The target is an HPr-rel-A system PqqD family protein from Bacteroidia: MRIRKNIAVSEEGFLFNPTTGDSFSTNSTGALIIRLLKQDKTLPEIASELCDEYDADRLLVERDLEEFASLLKEYSVLD

The starting binder is an antibody Fv: VH: EVQLVESGGGVVQPGRSLRLSCAASEFTLGDYNMHWVRQAPGKGLEWVALIKDDTGKKYYADSVKGRFTISRDNSKNTLYLQMNSLRAEDTAVYYCARLYVIRITNGPAEDVWGQGTTVTVSS VL: EIVMTQSPAFMSATPGDKVNISCKASQDVGYKLNWYQQKPGEAAIFIIQEVSYRIPGISPRFSGSGYGTDFTLTINNIESEDAAYYFCLQFKNHRYTFGGGTKVEIK

The site spans the target's helical Ser28–Ile33, an acidic helix and loop from Cys51 to Asp57, and a helix from Arg58 to Phe68. Binder residues are marked VH or VL and numbered sequentially along each chain; unmarked residues belong to the target. All structures and outcomes here are computational predictions, judged at the interface rather than measured. Each round is compared with the parent sequence, the best design so far.

## Round 1

VL Y31F removes the hydroxyl from a CDR-L1 tyrosine that only grazes Glu12. Does it matter?

Prediction: The mutation is tolerated, with little change, and the parent sequence stays. VL Phe31 rests against Ser28, so the hydroxyl seems dispensable.

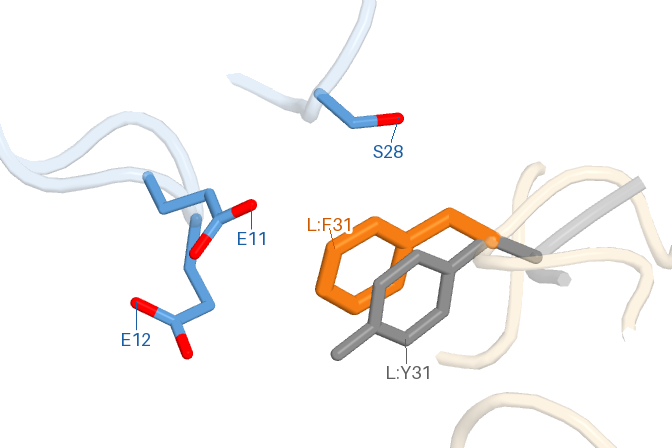
VL Y31F near Glu12 and Ser28, with the old side chain gray, the new one orange and target residues blue. Only one of the repeated predictions is pictured each time, with dashes for its possible hydrogen bonds; the text follows the consensus of the predictions, so the two can differ.

## Round 2

VH Asp53 hydrogen-bonds to the Arg58 backbone, close to the like-charged Asp57. VH Ile104 packs against Ile33, Asp64, Leu65 and Phe68. What does VH D53R/I104V do?

Prediction: Predicted binding is weaker. VH Arg53 loses the hydrogen bond without pairing with Asp57, and the shorter VH Val104 no longer reaches Leu65. Either loss could be responsible.

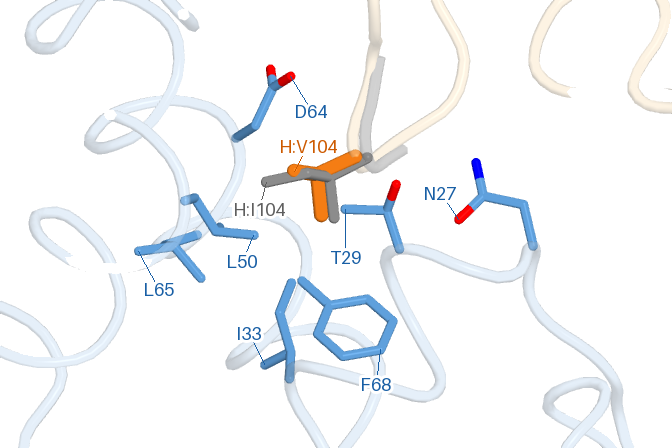
VH I104V beside Ile33, Asp64, Leu65 and Phe68.

## Round 3

VH Tyr32 lies against Asp57 and Leu60, while VH Ile102 touches Tyr54. How does VH Y32K/I102Y fare?

Prediction: The modelled interface improves, and this becomes the parent sequence. VH Tyr102 spreads across Thr29, Tyr54, Ala56 and Val61, while VH Lys32 keeps a positive charge beside Asp57. Broader packing and complementary charge may both contribute.

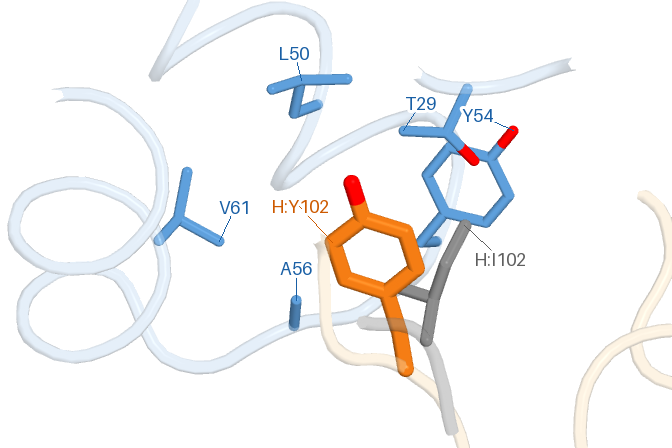
VH I102Y among Thr29, Tyr54, Ala56 and Val61.

## Round 4

VL Tyr53 packs against Asn27, and VL Tyr96 hydrogen-bonds to Asp55. What follows from charging both with VL Y53E/Y96R?

Prediction: The pair is predicted to destabilize the complex. Yet VL Glu53 hydrogen-bonds to Ser28, and VL Arg96 forms a salt bridge with Asp55. These contacts do not explain the result; stripping water from the new charges may cost more than they return.

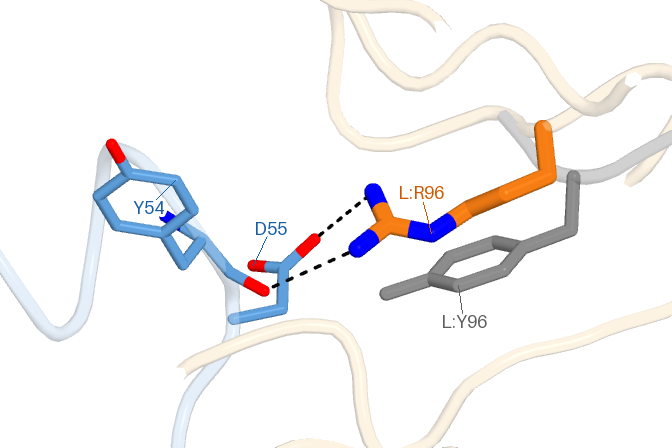
VL Y96R beside Tyr54 and Asp55.

## Round 5

VL His94 hydrogen-bonds to Asp52 and Asp55. Does VL H94R suit these acidic neighbors?

Prediction: The design is far less likely to bind, by the model, which finds no reliable docking arrangement. Despite its complementary charge, arginine may be too long for the space histidine occupies.

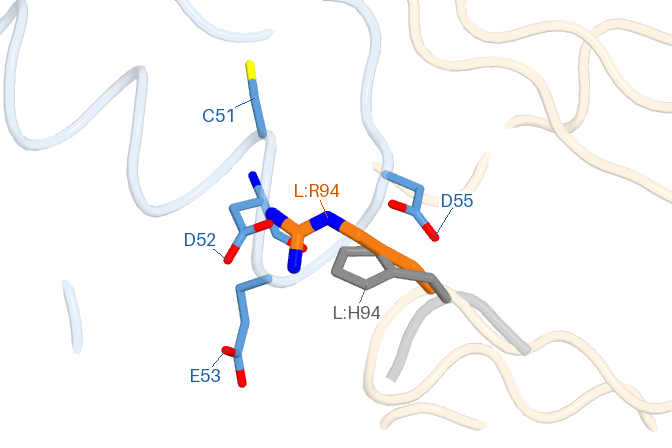
VL H94R, overlaid on the parent's pose, near Asp52 and Asp55.

## Round 6

VH Val101 brushes Tyr54 and Asp55, and VH Tyr102 covers the patch from Thr29 to Val61. How does the aliphatic pair VH V101I/Y102L compare?

Prediction: The modelled interface deteriorates. VH Ile101 makes no lasting contact, VH Leu102 misses Val61, and VL His94 lets go of Asp52. Leucine may cover the patch less fully than a ring does.

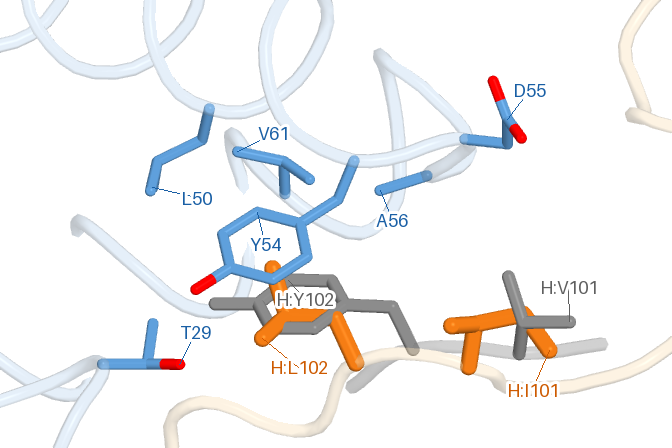
VH V101I/Y102L near Thr29, Tyr54, Ala56 and Val61.

## Round 7

VH Ile104 sits in the hydrophobic pocket around Ile33 and Phe68, while VH Gly107 has no stable contact. What happens with VH I104L/G107S?

Prediction: The mutations are predicted to stabilize the complex and are carried forward. VH Leu104 packs against Thr29, Ile33, Asp64 and Phe68, VH Ser107 grazes Asp64, and the VH Arg103 backbone hydrogen-bonds to Asn27. Leucine's branching may fit better, or serine may steady CDR-H3.

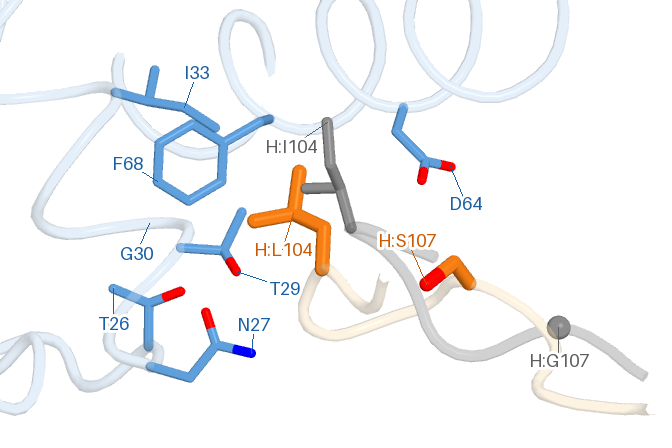
VH I104L/G107S near Thr29, Ile33, Asp64 and Phe68.

## Round 8

VH Tyr100 rests on Leu60, and VL His94 bonds to Asp52 and Asp55. What if both become arginine, in VH Y100R with VL H94R?

Prediction: The combination is predicted to be severely damaging, and the model cannot place the binder with confidence. VL H94R did this alone, so we learn little about VH Y100R.

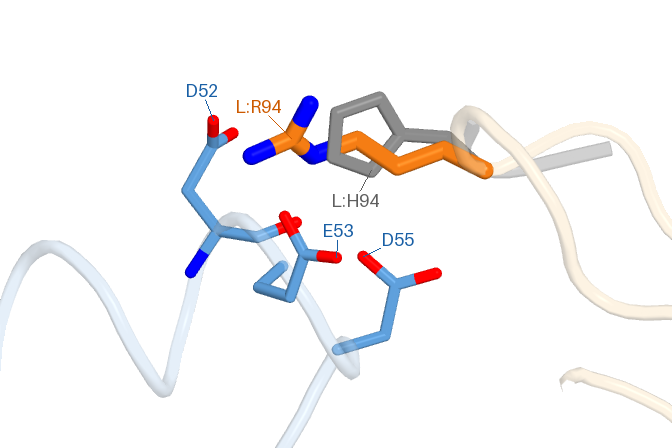
VL H94R, superimposed on the parent's pose, beside Asp52, Glu53 and Asp55.

## Round 9

VH Tyr102 packs broadly and now hydrogen-bonds to Asp64; VH Leu104 contacts Ile33 and Phe68. What does restoring the starting isoleucines, VH Y102I/L104I, do?

Prediction: Predicted binding is much weaker. VH Ile102 touches only Tyr54, VH Ile104 leaves Ile33 and Phe68, and VH Asn33 loses its bonds to Asp57. Together, these CDR-H3 positions probably help seat the wider interface.

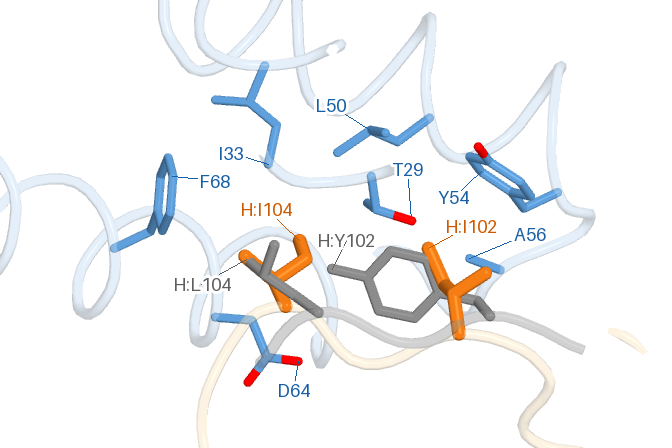
VH Y102I/L104I near Ile33, Tyr54, Asp64 and Phe68.

## Round 10

VH Y100R, by itself, replaces the ring that lies on Leu60. How does the complex respond?

Prediction: The mutation is predicted to be advantageous and joins the parent sequence. VH Arg100 forms a salt bridge with Asp64, and VH Arg98 gains one with Asp57. These pairings apparently outweigh repulsion from nearby Arg63, which supports VL H94R as the problem in round 8.

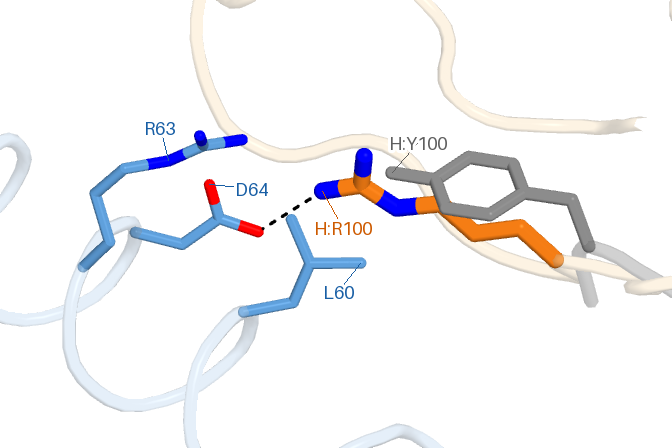
VH Y100R beside Leu60, Arg63 and Asp64.

## Round 11

VH Asn33 hydrogen-bonds to the backbone of Asp55 and Ala56, and VH Leu104 occupies its pocket. Where does VH N33F/L104V lead?

Prediction: The design is less likely to bind, by the model. VH Phe33 packs along Asp55–Asp57 but cannot replace the amide's hydrogen bonds, while VH Val104 loses touch with Asp64. Both changes may contribute.

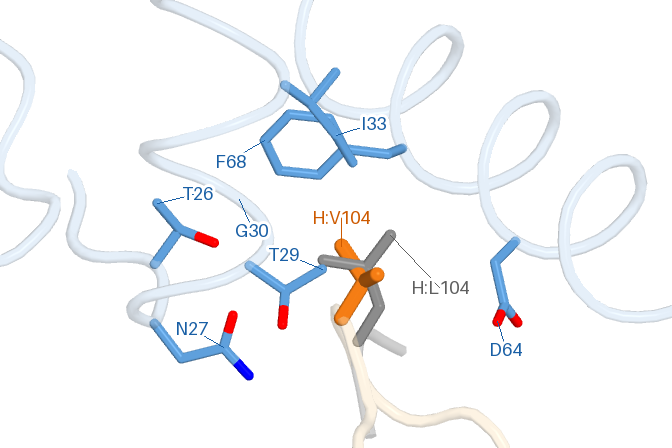
VH L104V near Thr29, Ile33, Asp64 and Phe68.

## Round 12

VH Asn33 holds the Asp55–Ala56 backbone, while VL Tyr53 lies on Asn27 and Ser28 and bonds to the Glu12 backbone. What about the polar replacements VH N33Y with VL Y53Q?

Prediction: They are predicted to destabilize the complex. VH Tyr33 bonds to the Cys51 backbone instead, and VH Lys52 loses its own bond there. VL Gln53 swaps its Glu12 bond for bonding to Ser28. The new hydrogen bonds seem not to repay those lost.

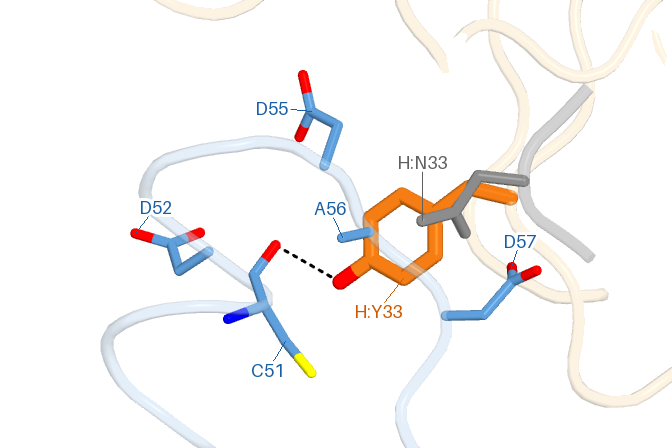
VH N33Y near Cys51, Asp55, Ala56 and Asp57.

## Round 13

VH Lys32 sits against Asp57, and VH Tyr102 hydrogen-bonds to Asp64. What is the effect of VH K32Y/Y102F?

Prediction: Predicted binding weakens. VH Tyr32 contacts Leu60 instead, and the salt bridge from VH Arg98 to Asp57 disappears. VH Phe102 keeps much of the packing but loses Val61 and the Asp64 bond. The lysine's charge, the tyrosine's hydroxyl, or both may matter.

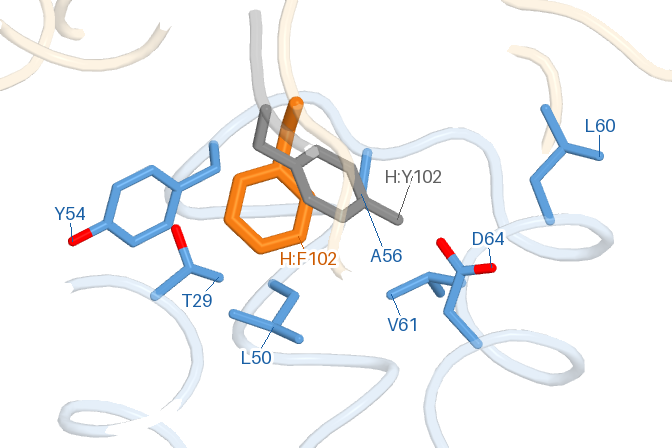
VH Y102F among Thr29, Tyr54, Val61 and Asp64.

## Round 14

VH Ser107 now hydrogen-bonds to Glu67, and VL Tyr96 to Asp55. How does VH S107P with VL Y96F fare?

Prediction: The modelled interface deteriorates sharply, leaving no trustworthy placement. Both mutations remove a bonding hydroxyl, and proline may also distort CDR-H3, so the cause remains uncertain.

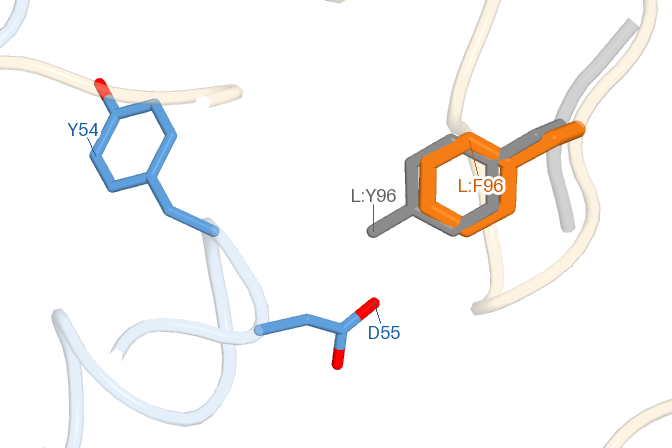
VL Y96F, laid onto the parent's pose, beside Tyr54 and Asp55.

## Round 15

VH Asn33 bonds to the acidic loop's backbone, and VH Leu104 packs against Ile33 and Phe68. What does VH N33L/L104E bring?

Prediction: The pair is predicted to be damaging. VH Leu33 lacks the side-chain hydrogen bonds, and VH Glu104 leaves the pocket for Leu60 and Asp64. A carboxylate probably suits neither a hydrophobic hollow nor an acidic neighbor, though its share of the loss is unknown.

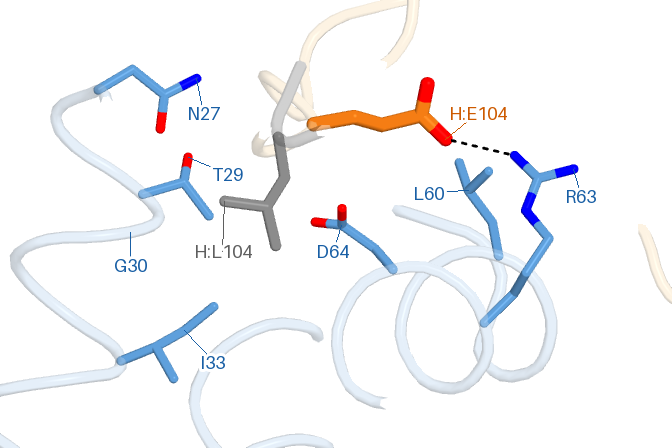
VH L104E near Ile33, Leu60 and Asp64.

## Round 16

VH Met34 makes no steady contact with the target, and VL Tyr96 hydrogen-bonds to Asp55. What happens with VH M34L and VL Y96W?

Prediction: Predicted binding is stronger, and both are kept. VL Trp96 retains a hydrogen bond to Asp55 and adds packing, plausibly because indole combines a donor with a broad ring. VH Leu34 stays off the target but could help indirectly.

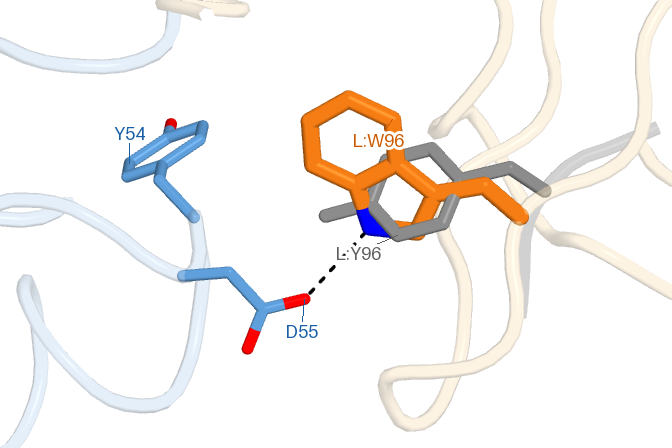
VL Y96W beside Tyr54 and Asp55.

## What the predictions favor

The best design carries VH Y32K/M34L/Y100R/I102Y/I104L/G107S and VL Y96W, and is predicted to bind far better than the start, with a confidently modelled interface: VH: EVQLVESGGGVVQPGRSLRLSCAASEFTLGDKNLHWVRQAPGKGLEWVALIKDDTGKKYYADSVKGRFTISRDNSKNTLYLQMNSLRAEDTAVYYCARLRVYRLTNSPAEDVWGQGTTVTVSS VL: EIVMTQSPAFMSATPGDKVNISCKASQDVGYKLNWYQQKPGEAAIFIIQEVSYRIPGISPRFSGSGYGTDFTLTINNIESEDAAYYFCLQFKNHRWTFGGGTKVEIK

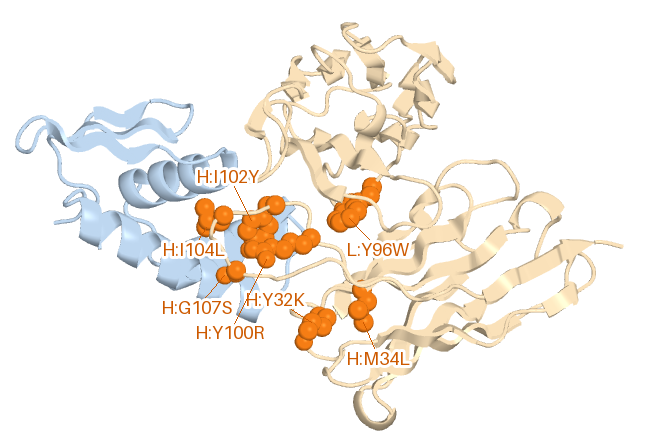
The final complex, with the target pale blue, the binder pale orange and side chains that differ from the start as orange spheres.

In CDR-H3, the predictions favor tyrosine at VH 102, covering Thr29, Tyr54, Ala56 and Val61 while bonding to Asp64, and leucine at VH 104, against Ile33 and Phe68. Asp64 also takes a salt bridge from VH Arg100 and a hydrogen bond from VH Ser107.

Along the acidic loop, they favor well-fitted hydrogen-bond donors: VH Asn33 for the backbone, and VL His94 and VL Trp96 for Asp55. Positive charge comes from VH Lys52 at Asp55, and from VH Lys32 and VH Arg98 at Asp57.

An acidic target does not welcome arginine everywhere, and VL 94 is the clearest place to avoid it. With less certainty, since these mutations came in pairs, the predictions discourage replacing VH Asn33, VH Tyr102 or VL Tyr53, placing valine or glutamate at VH 104, proline at VH 107, arginine at VH 53, and arginine or phenylalanine at VL 96.